# Reshaping a nanobody against a DUF2267 protein

The surface covered by this nanobody, on a DUF2267 domain-containing protein from Halomonadaceae, consisted of a loop and neighbouring helices rich in acidic side chains.

Target sequence: MSDNGLEVFDRTLHTTHVWLDDVMQDTDASRQTAWHLLGTVLRNLRDCLPTSLTAHLGAQLPLLLRGAFFERWQPSEQPERTRHQETFLQRVDEEMAKTKQDIDPATATRAVFATLARHIDSGQVEKVKGSLHKELVALW

Starting nanobody: QVQLVESGGGLVQPRGSLRLSCAASGFKVSNYRMSWYRQAPGKEREMVSTIVSYKSSGNYSDSVKGRFTISRDNAKNTVYLHMNSLKPEDTAVYYCNAGRTGDGPWGQGTQVTVSS

A model of the two together, with the target as the first chain:
């Protein structure tokens, strides 16, 4: 990929690779699979959050992952107040099927949540967890 | 090194039962969708059952639904297929594999033969 000498491109890629590496380490997945896992879990998490909290979380994501986080966002349909763990994981699994990912959806979700916990402000993480059904918090 | 070893097959009479085992090494079965496949002579390998974290009771092909039960023991890193009410049509080599596409390594499988 051509850099064209713009440092924000290099920084964006570097920061994204740090998050990819975390997910790869936790799941034994390839880099491309880790990208799909991040996007899938983040978008499903987004849909469980109040709109203001989604915006606050998105502001702390690396630039490229922030773009993935907001893909196909329909804010008028959220939060899904009663999304239990099974429903959340089933939706993650269905989206992973579209990219032919073999990782168990609970493993993917735990890896992404752990990556958030490592890199996002701890106060923000606690606010996100506080807005979720307790069964989802158990994956953190 | 990823390895899957199937066992528990054999010759059985119609309406009999068998319990197949799939011992995994090099990865944790809890981290993947785990599936049983079977291949009868002259036929393509087909998925029989799959197990995933959010549905521990499993999913089944129509041909085995109600007769077969998939389970896993994460402490032993092993996946099981408990087969009841066996029919001659169930005669095949049975394999386990990780994931929905079967891209991982395959073992030698375990032969199940149901006498007619």
């Amino acid at each position: 990929m051509s850099d064209n000498g713009l440092e924000v491109f290099d920084r964006t890629l570097h920061t994204t690779h740090v998050w990819l590496d975390d997910v790869m380490q936790d799941t034994d997945a390839s880099r491309q699979t880790a990208w799909h896992l991040l996007g899938t879990v983040l978008r499903n998490l987004r849909d469980c959050l109040p709109t203001s909290l989604t915006a606050h979380l998105g502001a702390q994501l690396p630039l490229l992952l922030r773009g993935a986080f907001f893909e196909r966002w329909q804010p008028s349909e959220q939060p899904e107040r009663t999304r239990h763990q099974e429903t959340f994981l089933q939706r993650v699994d269905e989206e992973m099927a579209k990219t032919k990912q073999d990782i168990d959806p609970a493993t993917a979700t735990r890896a992404v949540f752990a990556t958030l916990a490592r890199h996002i402000d701890s106060g923000q993480v606690e606010k996100v967890k506080g807005s979720l059904h307790k069964e989802l918090v158990a994956l953190w | 090194q990823v390895q899957l070893v199937e066992s528990g097959g054999g010759l059985v009479q119609p309406r009999g039962s068998l319990r197949l085992s799939c011992a995994a090494s090099g990865f944790k079965v809890s981290n993947y969708r785990m599936s049983w496949y079977r291949q009868a002579p002259g036929k393509e390998r087909e998925m029989v059952s799959t197990i995933v974290s959010y549905k521990s009771s499993g999913n089944y092909s129509d041909s085995v639904k109600g007769r077969f039960t998939i389970s896993r023991d994460n402490a032993k890193n092993t996946v099981y297929l408990h087969m009841n009410s066996l029919k001659p049509e169930d005669t095949a080599v049975y394999y386990c594999n990780a994931g929905r596409t079967g891209d991982g390594p395959w073992g030698q499988g375990t032969q199940v033969t149901v006498s007619s």

All structures were predicted, and every effect came from comparing computed interfaces rather than from measurement. Numbering runs sequentially along each chain, not by an antibody scheme.

At the start, the binder's Asn31 and Arg33 paired backbone to backbone with target Asp104 and Asp102, while its Arg33, Tyr54 and Arg100 converged on target Asp93. Each candidate was built from the best design so far, called the template, and compared with it.

## Asn31→Ala and Thr101→Phe

Predicted affinity fell sharply after Asn31→Ala and Thr101→Phe. In CDR1, Asn31 had hydrogen-bonded to target Thr107, and in CDR3, Thr101 had rested against target Lys100. The candidate could not be placed reliably on the target, and neither replacement could be blamed alone.

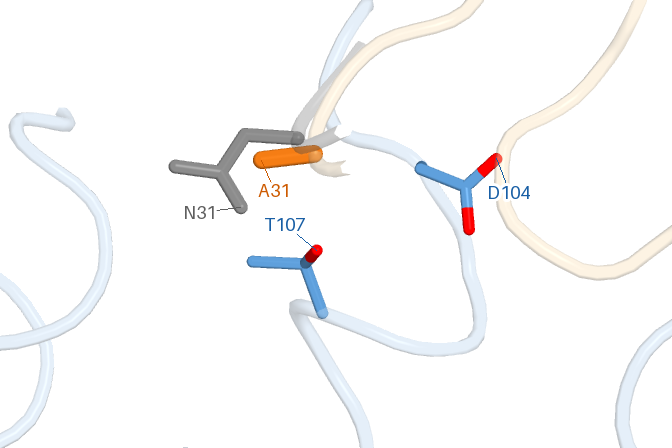
Asn31→Ala is overlaid on the template's pose near target Asp104 and Thr107, with the old side chain gray, the new one orange and target residues blue. The close-ups each come from a single predicted structure, whose polar contacts are dashed; the discussion ignores those that don't recur across predictions.

## Tyr32→Met and Arg33→Ser

With Tyr32→Met and Arg33→Ser in CDR1, the nanobody was predicted to be a far looser partner. Tyr32 had lain against target Asp102 and Ile103, and Arg33 had formed a salt bridge with Asp93. Serine cannot supply that charge, a plausible cost, though no dependable complex emerged to confirm it.

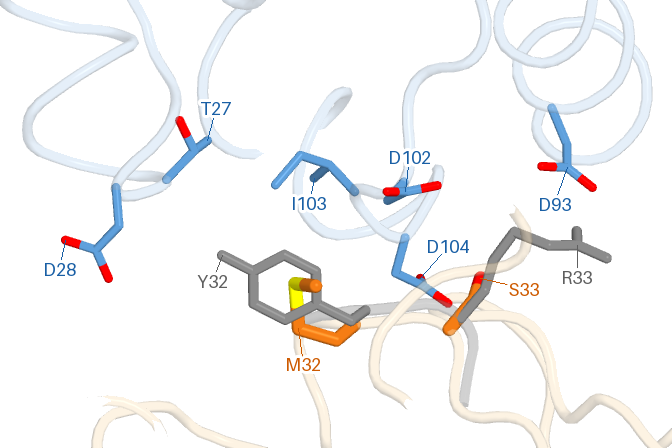
Tyr32→Met and Arg33→Ser are overlaid on the template's pose near target Asp93, Asp102 and Ile103.

## Gly99→Arg

Gly99→Arg probably made a much worse binder, according to the prediction. This CDR3 glycine had only grazed target Asp102. An arginine might seem suited to an acidic neighbour, but its placement was too uncertain for contacts to explain the loss.

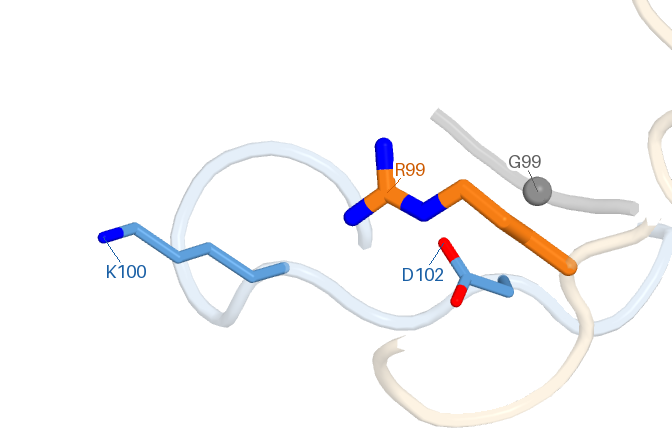
Gly99→Arg is overlaid on the template's pose beside target Lys100 and Asp102.

## Asn31→Val and Val52→Lys

Modelling estimated that Asn31→Val with Val52→Lys greatly diminished binding. Valine cannot reproduce the side-chain hydrogen bond from Asn31 to target Thr107, and lysine put a charge where Val52, in CDR2, had met the nonpolar ring of target Pro105. Either could have mattered, as the new arrangement remained unresolved.

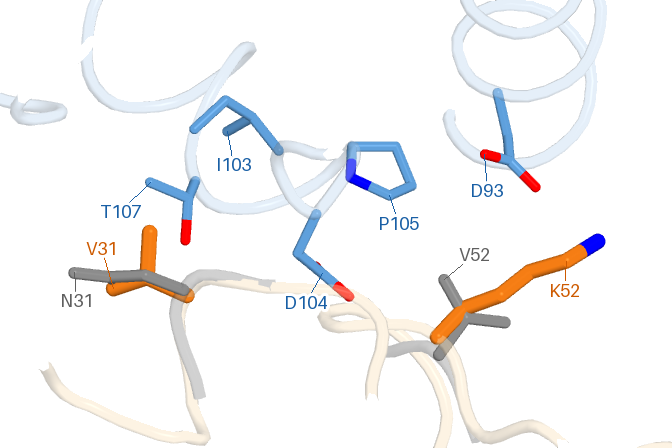
Asn31→Val and Val52→Lys are overlaid on the template's pose near target Asp104, Pro105 and Thr107.

## Asn31→Gln and Arg100→Trp

The candidate carrying Asn31→Gln and Arg100→Trp fell far short of the template in predicted binding. Arg100 had formed a salt bridge with target Asp93, lain along Ala97 and Lys100, and hydrogen-bonded to the Gln101 backbone. A rigid, uncharged ring seemed a poor substitute, although there was no reliable pose and the longer amide at position 31 may have contributed.

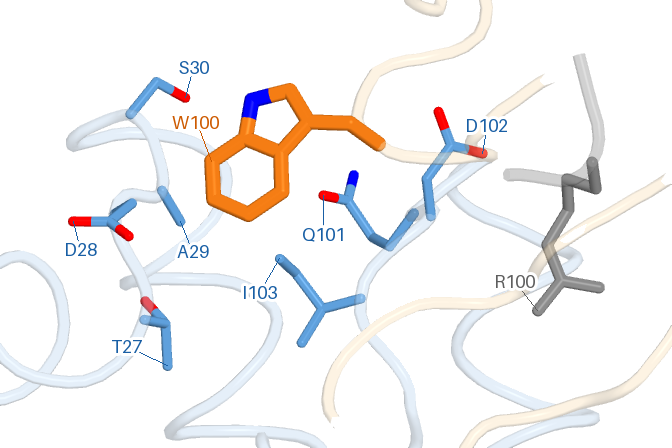
Arg100→Trp is overlaid on the template's pose near target Thr27, Asp28, Gln101 and Asp102.

## Val52→Ile

Val52→Ile amounted to a roughly neutral change in the prediction. Isoleucine leaned on target Pro105 as valine had, suggesting room for an extra carbon but little reward for it. The template kept valine.

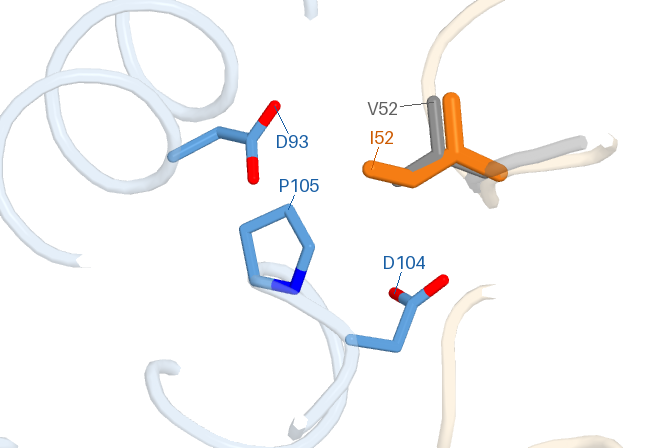
Val52→Ile is shown with target Asp93, Asp104 and Pro105.

## Asn31→Leu and Ser53→Trp

Computed affinity dropped steeply after Asn31→Leu and Ser53→Trp. Ser53, in CDR2, had hydrogen-bonded to target Asp104 through both backbone and hydroxyl. Tryptophan may have crowded that spot, while leucine lacked the amide that had bonded to target Thr107. No trustworthy complex was available to check either idea.

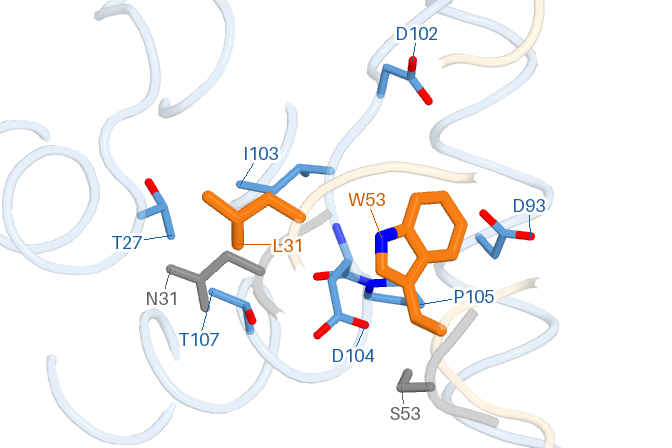
Ser53→Trp and Asn31→Leu are shown near target Asp104, Pro105 and Thr107.

## Lys55→Leu and Ser57→Asp

With Lys55→Leu and Ser57→Asp in CDR2, the target was predicted to find the nanobody a tighter partner. Neither original residue had held a consistent contact. Leu55 only brushed target Glu86, and Asp57 found no lasting partner, so the contacts did not explain the gain. Both replacements entered the template.

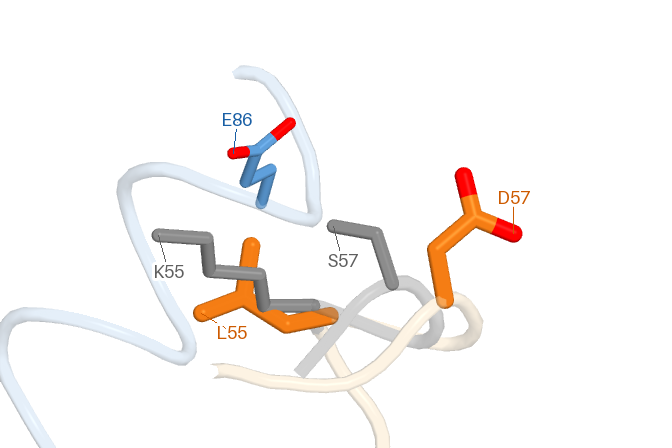
Lys55→Leu and Ser57→Asp are shown with target Glu86.

## Ser53→Met

The prediction marked Ser53→Met as a probable large loss of binding. Methionine removed the hydroxyl that had bonded to target Asp104, and the candidate had no well-defined position on the target. This single replacement suggested that the site needed a small hydrogen-bond donor, consistent with the earlier tryptophan result.

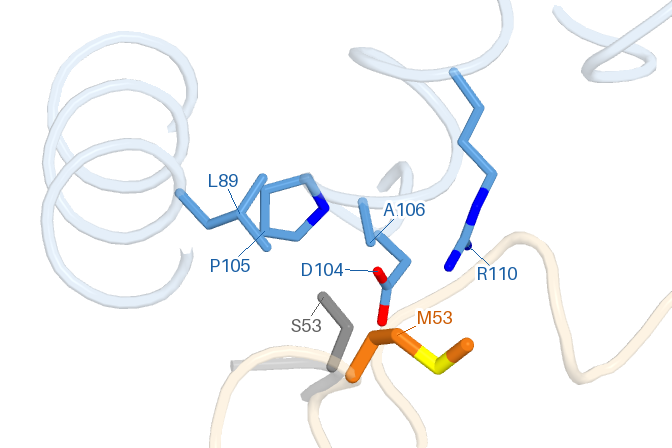
Ser53→Met is shown among target Leu89, Asp104, Pro105 and Ala106.

## Gly99→Arg with Leu55 and Asp57 present

On this template, Gly99→Arg was estimated to boost binding, and it was carried forward. Where glycine had scarcely reached target Asp102, arginine lay against it and formed a salt bridge, the likely source of the gain. The same replacement had fared badly before Leu55 and Asp57 arrived, so its effect depended on the surrounding sequence, for reasons the contacts did not reveal.

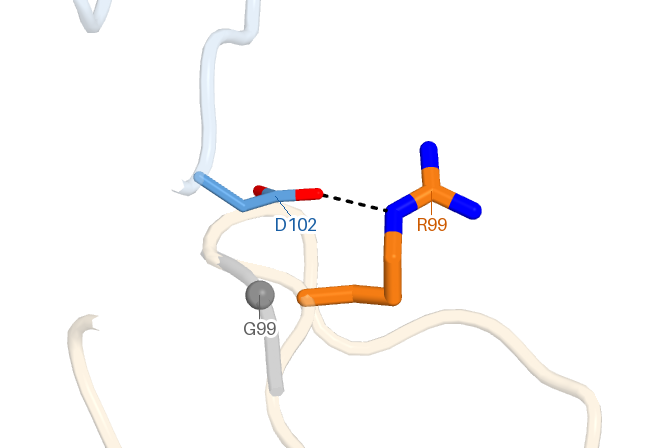
Gly99→Arg is shown beside target Asp102.

## Ser30→Val and Val52→Ala

Carrying Ser30→Val and Val52→Ala, the nanobody badly underperformed the template in modelled binding. Ser30 had only skimmed target Asp104 and Thr107, whereas Val52 had rested on Pro105. Alanine may have been too short for that contact, but the pose was uncertain and neither replacement was tested alone.

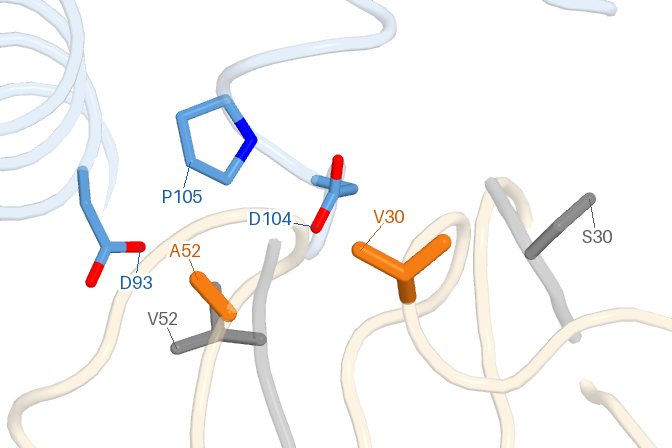
Val52→Ala and Ser30→Val are shown with target Asp93, Asp104 and Pro105.

## Asn31→Leu and Arg100→Ser

Asn31→Leu with Arg100→Ser was a predicted setback. Leu31 kept the backbone pairing with target Asp104 and still touched Thr107, bonding to it through the main chain. Ser100 hydrogen-bonded to target Asp102 but gave up the Asp93 salt bridge and the contacts with Ala97, Lys100 and Gln101, making it the likelier cause.

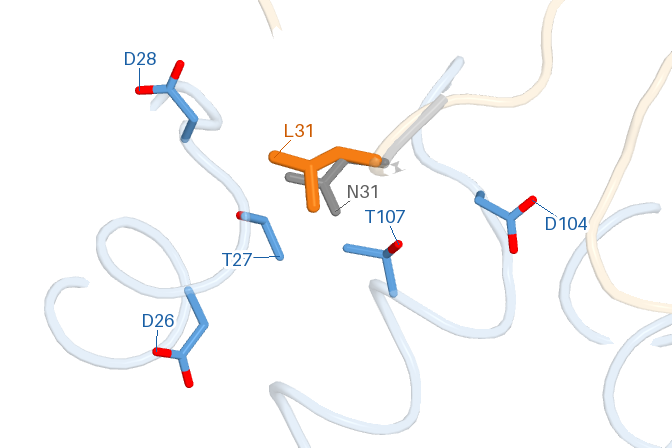
Asn31→Leu is shown near target Thr27, Asp104 and Thr107.

## Asn31→Tyr and Tyr32→Met

Predicted affinity improved after Asn31→Tyr and Tyr32→Met, and both joined the template. Tyr31 lost the hydrogen bond to target Thr107 but still lay against it, kept the Asp104 backbone pairing, and reached Asp26, Thr27 and Asp28. Met32 covered target Asp102 and Ile103 as tyrosine had. The ring's wider reach at position 31 offered a plausible explanation, though its contribution was not isolated.

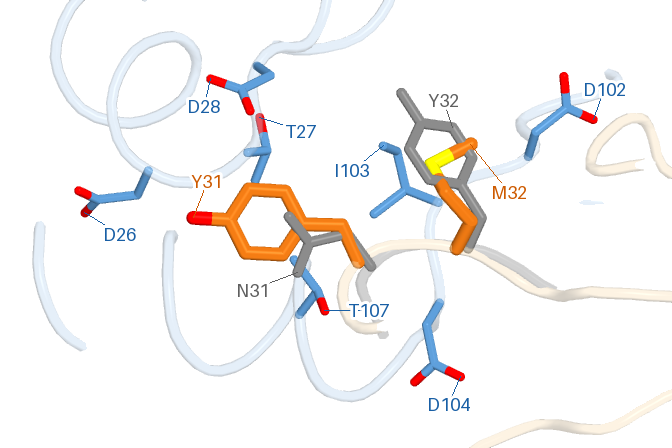
Asn31→Tyr and Tyr32→Met are shown with target Asp26, Thr27, Asp28, Asp102, Ile103 and Thr107.

## Arg100→Asp and Thr101→Tyr

Once Arg100→Asp and Thr101→Tyr were introduced, the nanobody was expected to be a much looser partner. Tyr101 stayed against target Lys100 and added a hydrogen bond to the Ala97 backbone, but Asp100 retained none of arginine's contacts. A negative charge near target Asp93 and Asp102 was probably unfavorable as well.

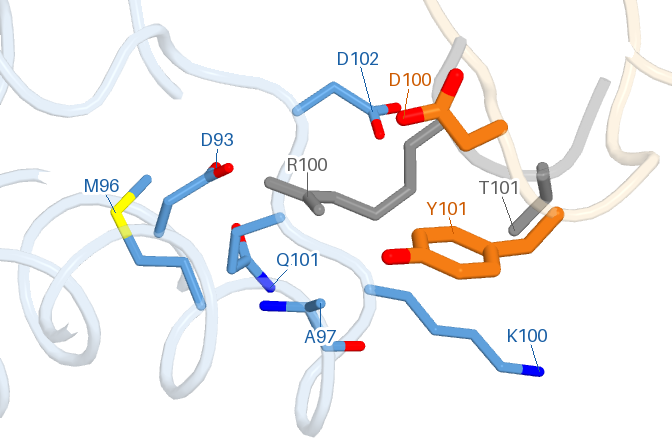
Arg100→Asp and Thr101→Tyr are shown with target Asp93, Ala97, Lys100 and Asp102.

## Arg33→Lys and Arg100→Lys

Arg33→Lys with Arg100→Lys probably gave a worse binder, by the computed comparison. Lys33 preserved the salt bridge to target Asp93 and the backbone pairing with Asp102, but the binder's Lys100 merely grazed Asp102. Elsewhere, Arg99 lost its salt bridge and Ser53 lost a hydrogen bond to the backbone of target Ala106. Positive charge alone apparently could not maintain this network.

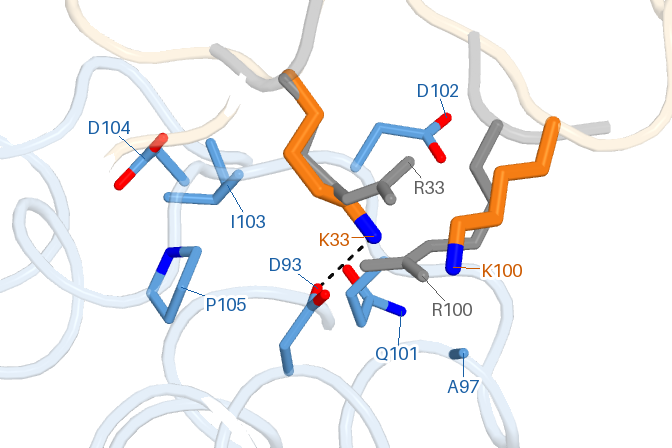
Arg33→Lys and Arg100→Lys are shown with target Asp93, Ala97, Asp102 and Pro105.

## Val52→Lys and Arg99→Gly

Val52→Lys with Arg99→Gly was estimated to weaken binding severely. The pair put a charge beside target Pro105 and removed the side chain that had bridged to Asp102. Both were plausible liabilities, but no credible pose was obtained.

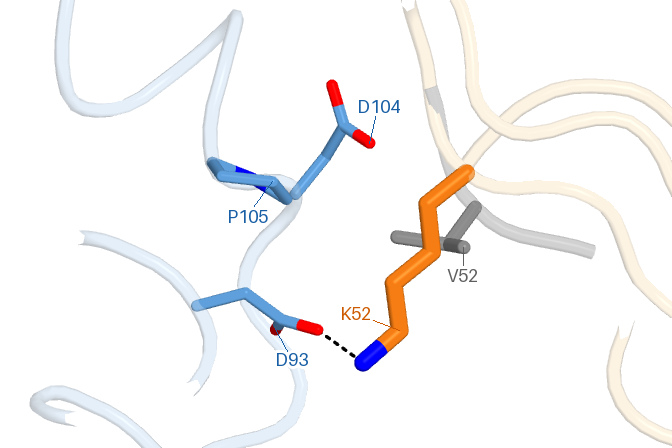
Val52→Lys is shown near target Asp93, Asp104 and Pro105.

## Arg100→Thr

The candidate with Arg100→Thr alone trailed far behind the template in predicted binding. Threonine made only glancing contact with target Asp102. The binder's Arg99 picked up target Asp93 and Ala97, and its Ala98 settled against Asp102, yet this rearrangement evidently could not replace the long, charged side chain at position 100.

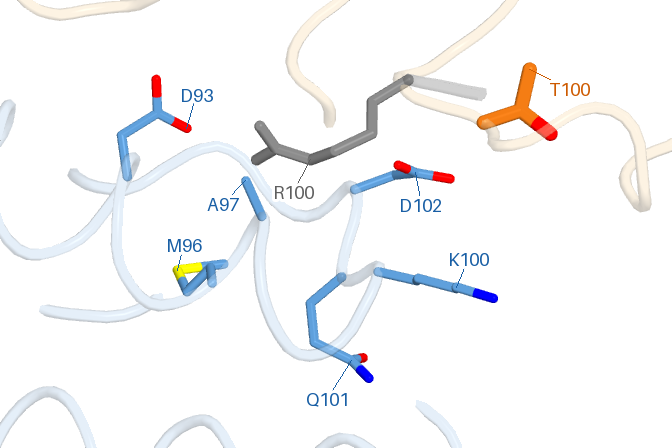
Arg100→Thr is shown with target Asp93, Ala97, Lys100 and Asp102.

## Arg99→Gly

Arg99→Gly on its own was a large predicted setback. The salt bridge to target Asp102 gave way to a faint touch, and a new hydrogen bond from Arg100 to the backbone of target Asp93 did not compensate. This supported a role for the bridge in this template, which kept Arg99.

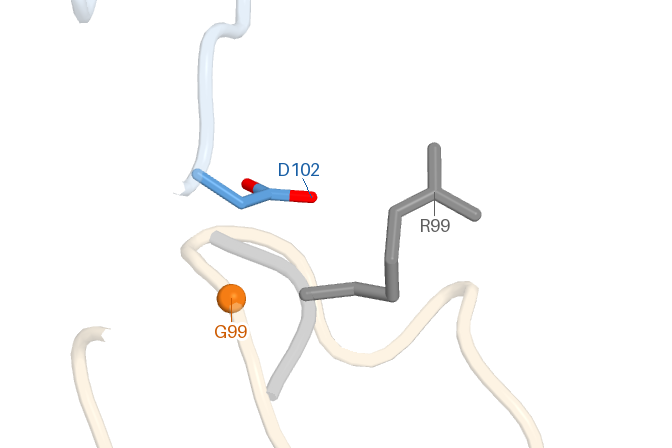
Arg99→Gly is shown beside target Asp102.

## The final design and what the target favored

The best design was the candidate that introduced Asn31→Tyr and Tyr32→Met on top of Lys55→Leu, Ser57→Asp and Gly99→Arg. It was predicted to bind far better than the starting nanobody, with a confidently modelled interface.

Final sequence: QVQLVESGGGLVQPRGSLRLSCAASGFKVSYMRMSWYRQAPGKEREMVSTIVSYLSDGNYSDSVKGRFTISRDNAKNTVYLHMNSLKPEDTAVYYCNARRTGDGPWGQGTQVTVSS

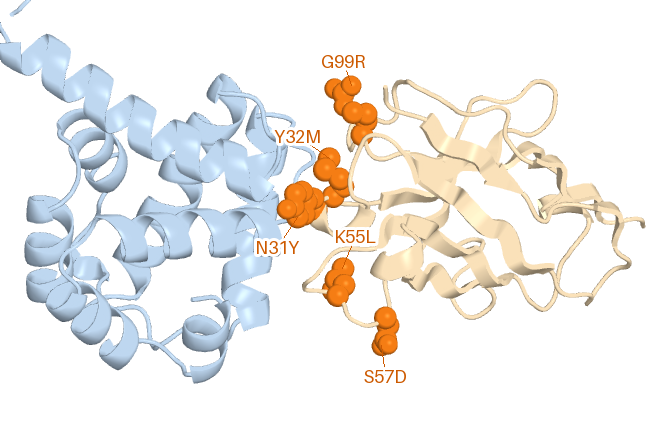
The whole final complex is shown with the target pale blue, the binder pale orange and the side chains that differ from the start as orange spheres.

The predictions favored binder arginines facing the target's aspartates: Arg33 and Arg100 at Asp93, framework Arg72 at Asp104 and, once Leu55 and Asp57 were present, Arg99 at Asp102. They also favored CDR1 backbone pairing with the target loop, accompanied by an aromatic Tyr31 reaching target Asp26 to Asp28 and a sizeable residue such as Met32 over Ile103. In CDR2, they favored valine or isoleucine at position 52 against target Pro105 and a small, polar Ser53 at Asp104. The binder's Tyr54, never replaced, spread its ring along the helix bearing target Asp93.

The predictions argued against bulk at position 53, a return to glycine at 99 and, from paired replacements only, lysine or alanine at 52. Most consistently, they favored keeping Arg100, since every candidate that replaced it fared worse, even when the positive charge was preserved.